The target is a cold shock domain-containing protein from Actinomycetes. Its binding site combines aromatic side chains, a short helix and loops rich in charged residues.

Target sequence: MEHRGKVVRWEVDEGWGILESPAVDGPIWAHFSMIEADGFRSLTAGEDVRFAVERAEQDGCHWRAIRVRTA

Starting antibody Fv: VH: EVQLVQSGAEVKKPGESLKISCKGSGYTFTSSSIGWVRQMPGKGLEWMGDIDLSKSKTYYSEKFKVQVTISADKSISTAYLQWSSLKASDTAMYYCARTGGPDIYAFDYWGQGTLVTVSS VL: DIVMTQTPLSLSVTPGQPASISCRSSQSLPDDIARRILHWYLQKPGQSPQLLIYEASKRAEGVPDRFSGSGSGTDFTLKISRVEAEDVGVYYCMQLGSTRATFGQGTKVEIK

In silico complex, binder last:
Amino acid sequence: MEHRGKVVRWEVDEGWGILESPAVDGPIWAHFSMIEADGFRSLTAGEDVRFAVERAEQDGCHWRAIRVRTA
Amino acid sequence: EVQLVQSGAEVKKPGESLKISCKGSGYTFTSSSIGWVRQMPGKGLEWMGDIDLSKSKTYYSEKFKVQVTISADKSISTAYLQWSSLKASDTAMYYCARTGGPDIYAFDYWGQGTLVTVSS
Amino acid sequence: DIVMTQTPLSLSVTPGQPASISCRSSQSLPDDIARRILHWYLQKPGQSPQLLIYEASKRAEGVPDRFSGSGSGTDFTLKISRVEAEDVGVYYCMQLGSTRATFGQGTKVEIK
Repeated sequence: MEHRGKVVRWEVDEGWGILESPAVDGPIWAHFSMIEADGFRSLTAGEDVRFAVERAEQDGCHWRAIRVRTA
Repeated sequence: EVQLVQSGAEVKKPGESLKISCKGSGYTFTSSSIGWVRQMPGKGLEWMGDIDLSKSKTYYSEKFKVQVTISADKSISTAYLQWSSLKASDTAMYYCARTGGPDIYAFDYWGQGTLVTVSS
Repeated sequence: DIVMTQTPLSLSVTPGQPASISCRSSQSLPDDIARRILHWYLQKPGQSPQLLIYEASKRAEGVPDRFSGSGSGTDFTLKISRVEAEDVGVYYCMQLGSTRATFGQGTKVEIK
């Protein structure tokens, strides 16, 4: 299931960040390697995104994003 | 076929400026990134930085951030690496490399290299 | 900063024998993610680097099946099942991040 959300913060040097969505209870960990884009894969805080989630324990998050696309 | 063709070897003196080029062909230039890699004589590979042509954004290694400028001219499918004032320690081979063909997030094609020699 | 550490830095191999090169990342990542961003390159004498293995284990086009890659998390291995004369050169692992890339120090492979 694909969700709509926003990038809460992005750790540029390490290539990961936190997403949020009204449809998902809690912060969502995301890594640049799951972004479907050409070239370098990065996000910016406040950016609108679409993604699927899976349960995963990472850096205090209980959710991990997969197949991330920019809006 | 994908090709990256770099400008020819350079012999310069300390303090001179230099701009070397990397021309891409055989693919959509503006949908990829071009990275620059230094190899000092007898040494390993060092990533210097990348230009993301699709986002028009440039990324630098901290080591090279203030030493070089990376740019591109999209109209002629060419990326550039530039020094405003060369030092003898800039003597090295410089490679450009493309990030990605379809579904490959790696430096999949490399230029032939540009040898830069800086000496008094 | 991310550091990629290769061992050994130099390797002398009798033709026909196997070779193994290790690469360790200072960045801890989930296994599937770590594999997606880990690549191997070969630089033969006098040549530009060439992509050998991408995403830890996938052979680039034209790469013989005697080359294989494996690993996850922080530890990765490149193996050559039977070293040939044309395999001499320097092997680099590399992690390609979103805004930076890091090469290992290189492993020089020689015959004898």

Antibody residues carry H: or L: for the heavy or light chain and are numbered sequentially along each; target residues have no prefix. All structures here are computed, and each outcome comes from scoring the modelled interface, not from measurement. Each design makes its swaps in the current lead, the best design so far.

## Design 1

H:Tyr105, in CDR-H3, rests against Phe32, Phe40 and Arg41, while L:Ala60, in CDR-L2, has no lasting target contact. What does H:Y105N/L:A60F do?

Prediction: The pair is superior by the score and becomes the current lead. H:Asn105 still touches Arg41 and hydrogen-bonds to the Gly39 backbone. Framework residue H:Trp47 now meets Phe40 and L:Ser98 bonds to the Arg41 backbone, though L:Thr99 loosens from Val12. L:Phe60 stays off the target, making H:Asn105 the likelier cause, but neither swap is tested alone.

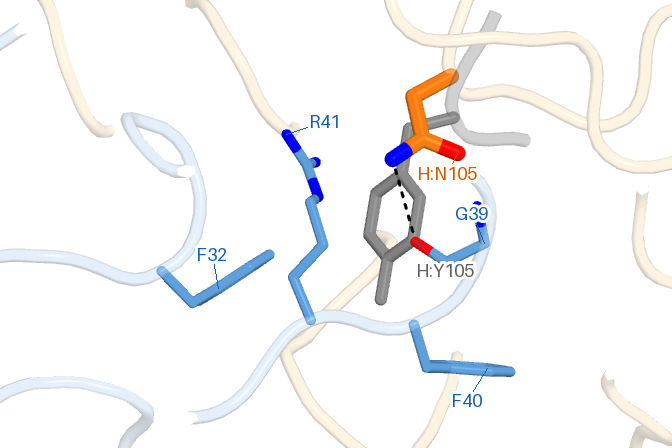
H:Y105N beside Phe32, Gly39, Phe40 and Arg41, with the old side chain gray, the new one orange and target residues blue. Throughout, dashed lines are the polar contacts of just the one model drawn; the text counts only contacts that most of the models share.

## Design 2

L:Ser98, in CDR-L3, touches Phe32 and bonds to the Arg41 backbone. How does L:S98T fare?

Prediction: It is predicted to be severely damaging, and no reliable binding arrangement emerges. Threonine keeps the hydroxyl, but its extra methyl may crowd a close approach to the target.

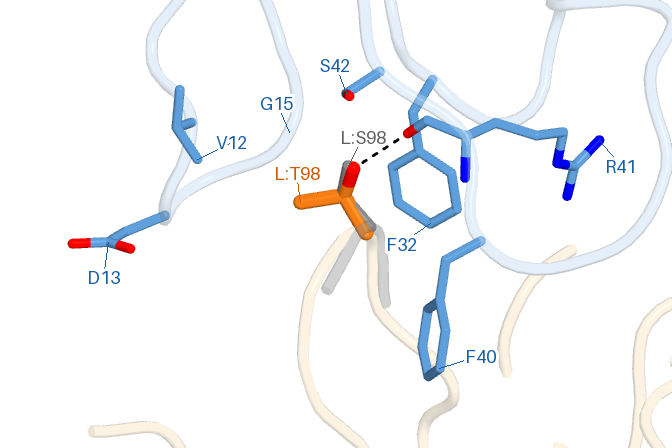
L:S98T with Val12, Phe32 and Arg41.

## Design 3

H:Ser31, in CDR-H1, grazes Asp38; H:Asn105 bonds to the Gly39 backbone and touches Arg41. What follows from H:S31D/H:N105S?

Prediction: The pair is predicted to be tolerated, with no gain, so the current lead stays. H:Asp31 makes no consistent contact and H:Ser105 only brushes Gly39 and Arg41. A new bond between the backbones of L:Ser98 and Arg41 may offset the loss.

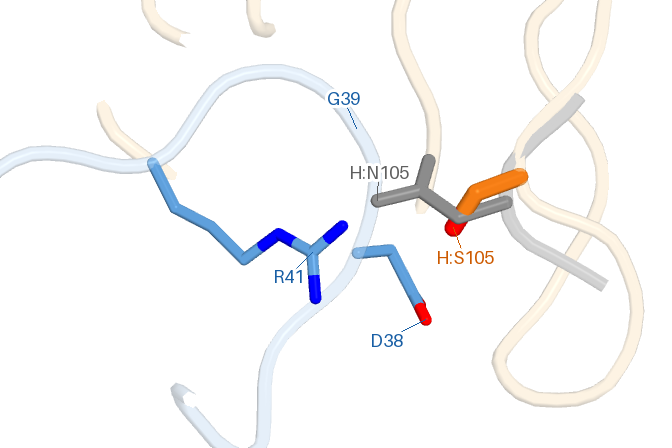
H:N105S with Asp38, Gly39 and Arg41.

## Design 4

L:Ser98 contacts Phe32 and Arg41, and its neighbour L:Thr99 skims Val12 and Phe40. What happens with L:S98W/L:T99Y?

Prediction: These swaps are predicted to destabilize the complex greatly, and the antibody cannot be placed with confidence. Two adjacent aromatics probably overfill the space, though their separate effects are unknown.

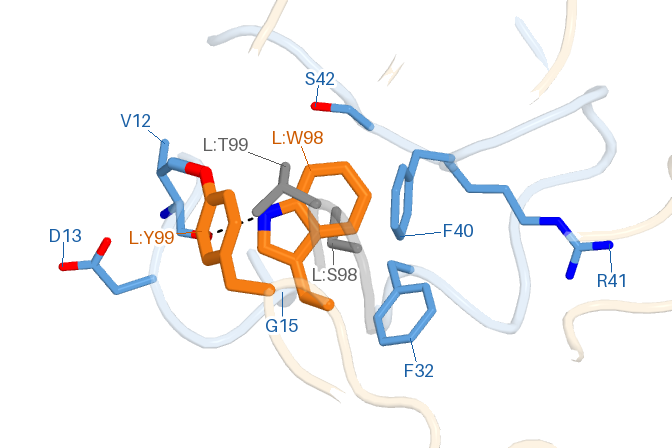
L:S98W/L:T99Y with Val12, Phe32, Phe40 and Arg41.

## Design 5

L:Ile37, in CDR-L1, lies against Phe32. What is the effect of L:I37E?

Prediction: The design is far inferior by the score and yields no trustworthy pose. A carboxylate is costly to remove from water, so it is likely a poor replacement for hydrocarbon against a phenyl ring.

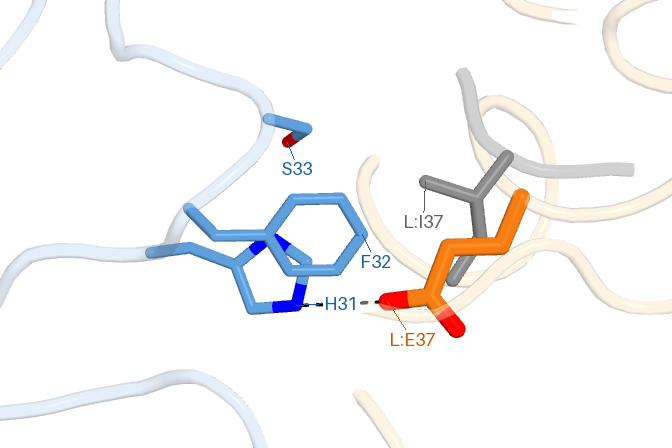
L:I37E with His31, Phe32 and Ser33.

## Design 6

L:Ser98 meets Phe32 and the Arg41 backbone. What does a longer polar side chain, L:S98Q, bring?

Prediction: The swap is predicted to be damaging. L:Gln98 keeps both contacts, bonds to Trp10 and presses on Trp10, Gly15 and Phe40. The heavy chain gains contacts with Gly39, Phe40 and Ser42, but H:Trp47 and H:Asp50 leave Phe40, and H:Asn105 loses its Gly39 bond. Accommodating glutamine seems to cost more than its new contacts return.

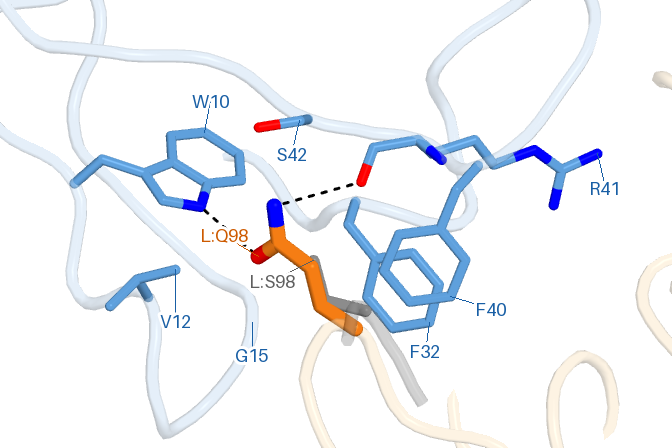
L:S98Q with Trp10, Gly15, Phe32, Phe40 and Arg41.

## Design 7

H:Asn105 engages the Gly39 backbone and Arg41. What does H:N105S do alone?

Prediction: It is neutral by the score and is not kept. H:Ser105 hydrogen-bonds to Arg41, and the backbones of L:Ser98 and Arg41 pair again. One compact polar residue can apparently stand in for another here.

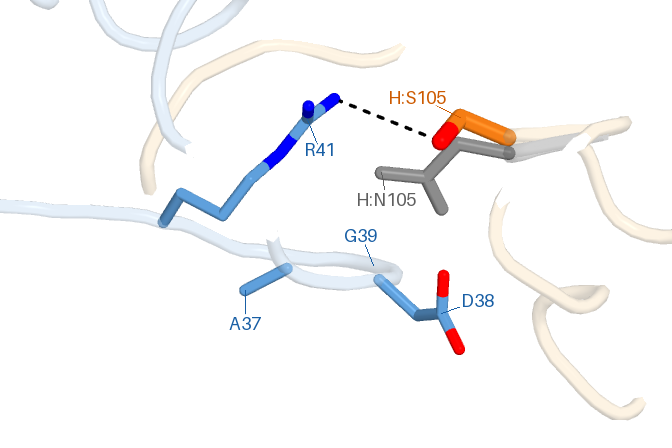
H:N105S with Ala37, Asp38, Gly39 and Arg41.

## Design 8

H:Tyr59, in CDR-H2, leans on Phe40, while L:Gly97, in CDR-L3, lightly touches Phe32 and Phe40. How does H:Y59W/L:G97Y turn out?

Prediction: The pair is predicted to be highly damaging, leaving no dependable model of the complex. Both swaps add bulk near Phe40, so crowding is plausible, but either could be responsible.

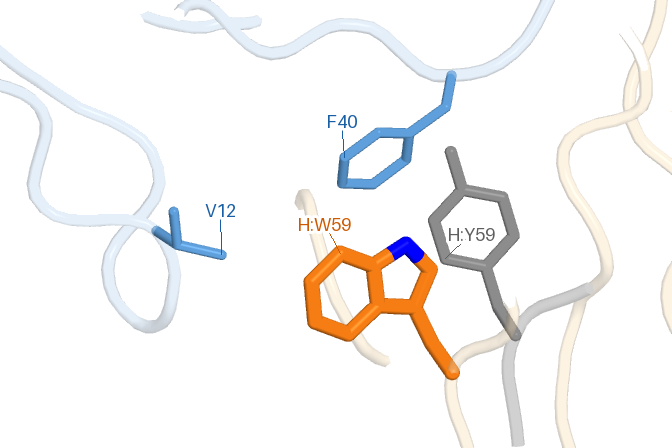
H:Y59W with Val12 and Phe40.

## Design 9

L:Ile33, in CDR-L1, sits on Trp29, His31 and Met34. What comes of the isomeric swap L:I33L?

Prediction: It is predicted to be advantageous and is carried forward. L:Leu33 touches the same residues, while L:Leu29 gains contact with His31 and L:Pro30 leaves Trp29 and Gln58. Moving the side-chain branch away from the backbone may let the loop settle better on this largely nonpolar patch.

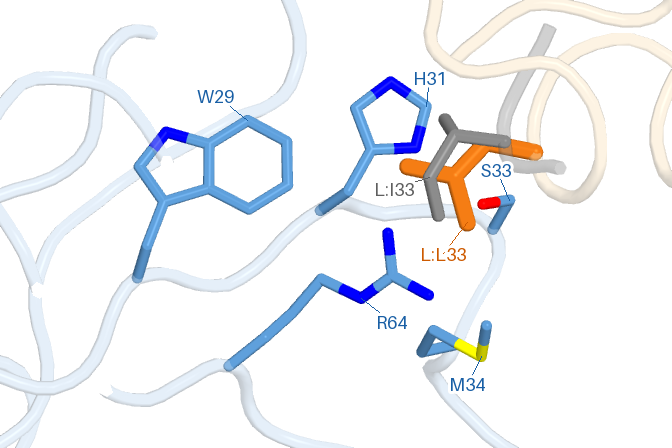
L:I33L with Trp29, His31 and Met34.

## Design 10

L:Ser98 still contacts Phe32 and the Arg41 backbone. What about a short amide, L:S98N?

Prediction: By the score it is far inferior, and no convincing pose is found. Asparagine may be unable to satisfy its polar groups in serine's space. The longer glutamine did less harm, so size alone is not the explanation.

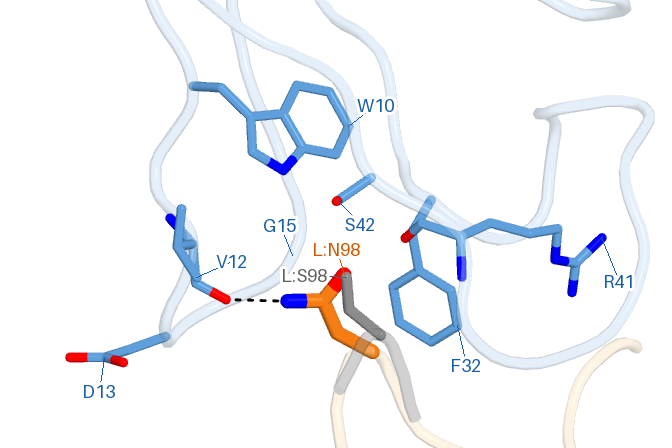
L:S98N with Trp10, Val12, Phe32 and Arg41.

## Design 11

H:Asn105 lies against Gly39 and Arg41 and bonds to the Gly39 backbone. What does H:N105R change?

Prediction: The swap is predicted to destabilize the complex strongly. H:Arg105 reaches the Ile35 backbone but gives up Gly39 and brings its positive charge against Arg41. Repulsion and bulk probably explain why it differs from asparagine and serine.

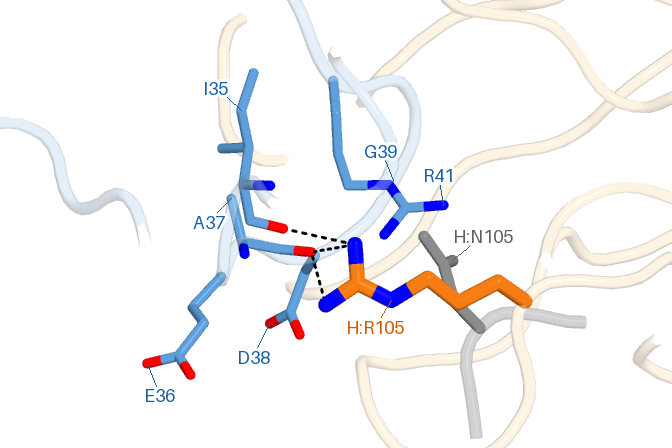
H:N105R with Ile35, Gly39 and Arg41.

## Design 12

H:Thr99, in CDR-H3, rests on Gly39, and L:Leu33 covers Trp29, His31 and Met34. How does H:T99D/L:L33I compare?

Prediction: It is inferior by the score. H:Asp99 hardly reaches Gly39, H:Asn105 loses its packing on Gly39 and Arg41, and L:Gln27 gains a bond to the Glu14 backbone. L:Ile33 keeps its patch, while L:Leu29 and L:Pro30 revert to their earlier contacts. Undoing Design 9 probably contributes, leaving the aspartate's share uncertain.

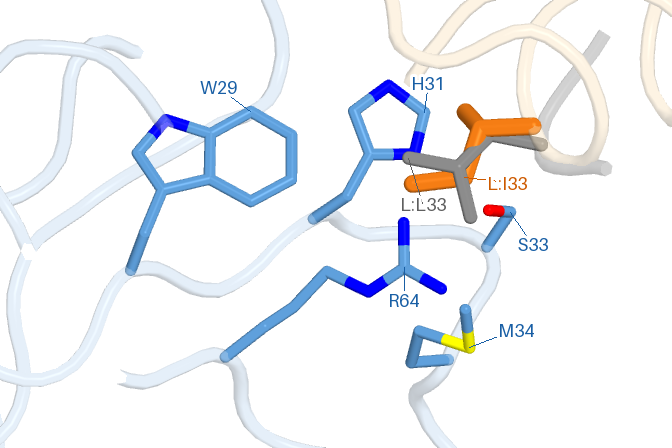
L:L33I with Trp29, His31 and Met34.

## Design 13

H:Asp52, in CDR-H2, makes no persistent contact with the target. What results from H:D52S?

Prediction: The swap is predicted to stabilize the complex and joins the current lead. H:Ser52 only grazes Asp38, but H:Ser54 now bonds to that residue and H:Lys55 to the Phe40 backbone. L:Ser98 trades its bond to the Arg41 backbone for one to Val12. Removing a negative charge plausibly lets the loop approach the acidic Asp38.

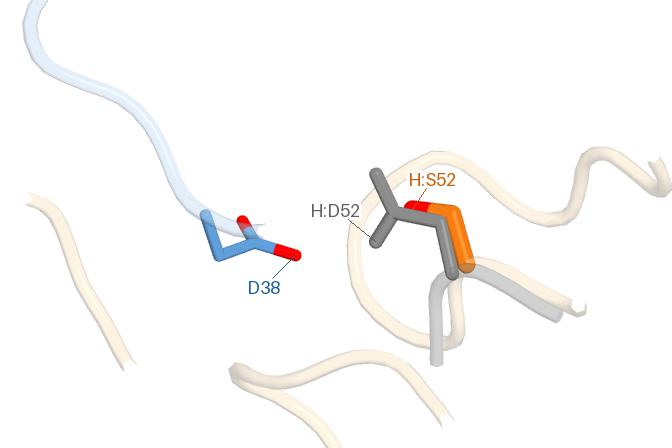
H:D52S with Asp38.

## Design 14

L:Arg36, in CDR-L1, bonds to the Ser33 backbone and lies along Ser33 and Met34, near the similarly charged Arg41. What does L:R36Q do?

Prediction: It is predicted to be very damaging. L:Gln36 retains the packing but not the bond, and L:Ser98 shifts from the Val12 and Asp13 backbones to that of Arg41. Arginine's reach and hydrogen bond seem to outweigh any repulsion.

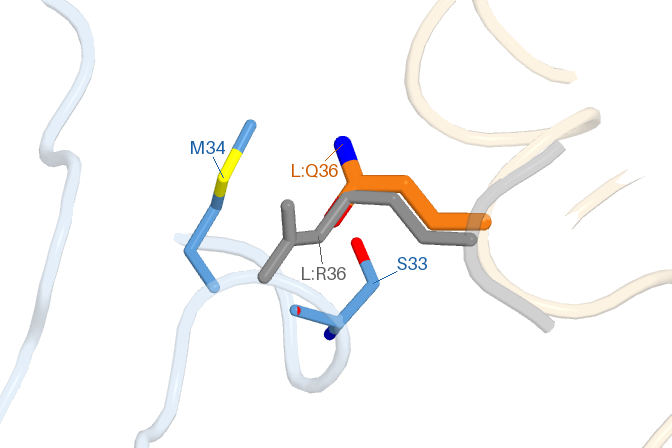
L:R36Q with Ser33 and Met34.

## Design 15

L:Arg100, in CDR-L3, formed a salt bridge with Asp13 at the start and now lightly touches Phe40. How does L:R100S fare?

Prediction: The swap is predicted to be tolerated, and the current lead is unchanged. L:Ser100 makes the same glancing contact, suggesting that arginine contributes little in this arrangement.

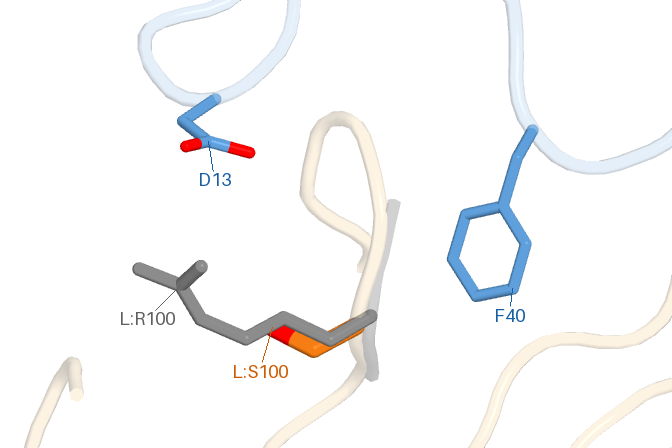
L:R100S with Asp13 and Phe40.

## Design 16

L:Arg36 contacts Ser33 and Met34 and bonds to the Ser33 backbone. What follows from L:R36T?

Prediction: This design is inferior by the score. L:Thr36 scarcely reaches either residue, and L:Ser98 loses its bond to Asp13. The missing Ser33 bond is again a likely cause, though the contacts do not explain why threonine costs less than glutamine.

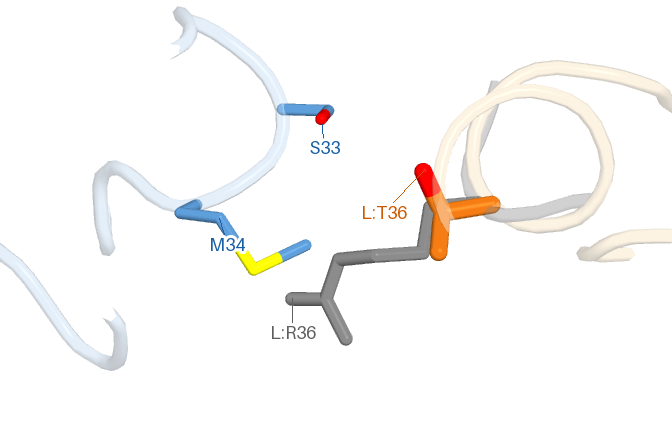
L:R36T with Ser33 and Met34.

## Design 17

H:Ser31 brushes Asp38, while L:Asp32, in CDR-L1, forms a salt bridge with Arg64 close to the acidic Glu54. What is the effect of H:S31G/L:D32N?

Prediction: Together they are predicted to destabilize the complex. H:Gly31 still brushes Asp38, but L:Asn32 only skims Met34, Glu54 and Arg64, and L:Ser98 loses its Val12 bond. The broken salt bridge is the likeliest reason, although the swaps are not separated.

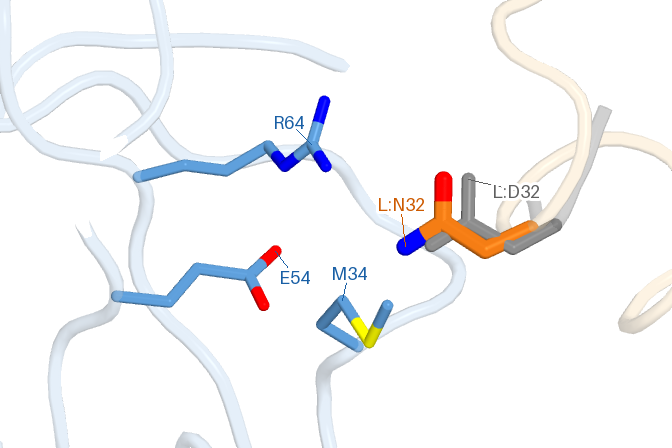
L:D32N with Met34, Glu54 and Arg64.

## Design 18

L:Ser98 now bonds to the Val12 and Asp13 backbones and touches Phe32. What happens with L:S98R?

Prediction: The result is far inferior by the score. L:Arg98 keeps those contacts and spreads across Val12 to Gly15, while H:Pro102 leaves Ala37. The contacts do not account for so large a drop; confining a long, charged side chain may be the cost.

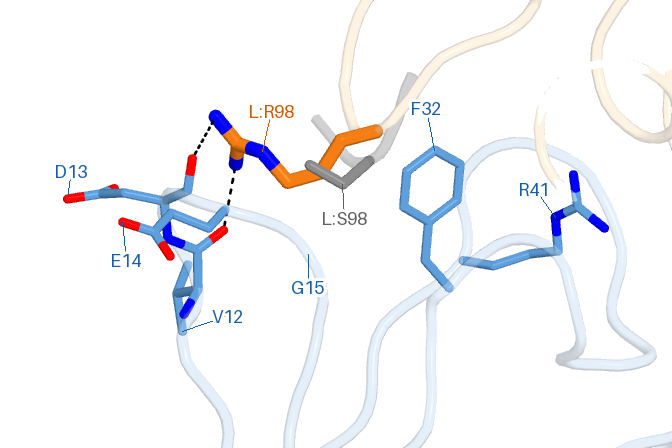
L:S98R with Val12, Asp13, Glu14, Gly15 and Phe32.

## What the predictions favor

Design 13 is the best overall, carrying H:D52S/H:Y105N/L:I33L/L:A60F. It is far superior to the start by the score, and its interface is predicted with moderate confidence.

Final sequence: VH: EVQLVQSGAEVKKPGESLKISCKGSGYTFTSSSIGWVRQMPGKGLEWMGDISLSKSKTYYSEKFKVQVTISADKSISTAYLQWSSLKASDTAMYYCARTGGPDINAFDYWGQGTLVTVSS VL: DIVMTQTPLSLSVTPGQPASISCRSSQSLPDDLARRILHWYLQKPGQSPQLLIYEASKRFEGVPDRFSGSGSGTDFTLKISRVEAEDVGVYYCMQLGSTRATFGQGTKVEIK

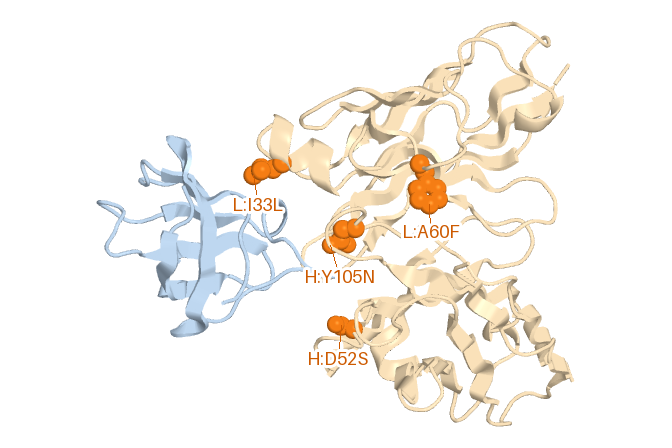
The whole final complex, with the target pale blue, the binder pale orange and side chains that differ from the start as orange spheres.

The modelled interface rests on the target's aromatic residues. H:Trp47, H:Asp50, H:Tyr59 and L:Leu96 surround Phe40, L:Ile37 and L:Ser98 meet Phe32, and L:Leu33 covers Trp29, His31 and Met34. The predictions favor leucine over isoleucine at L:33 and a nonpolar side chain over an acid at L:37.

Along the loop from Asp38 to Arg41, they favor compact, uncharged polar residues: serine at H:52, and asparagine or serine at H:105. Charge appears useful where it has a specific partner, as with L:Arg36 at the Ser33 backbone and probably L:Asp32 at Arg64.

They argue against an acid at H:52, arginine at H:105 and enlarging H:59 and L:97 together. Most consistently, they favor keeping serine at L:98, where every replacement tried is predicted to be damaging, even those that add contacts.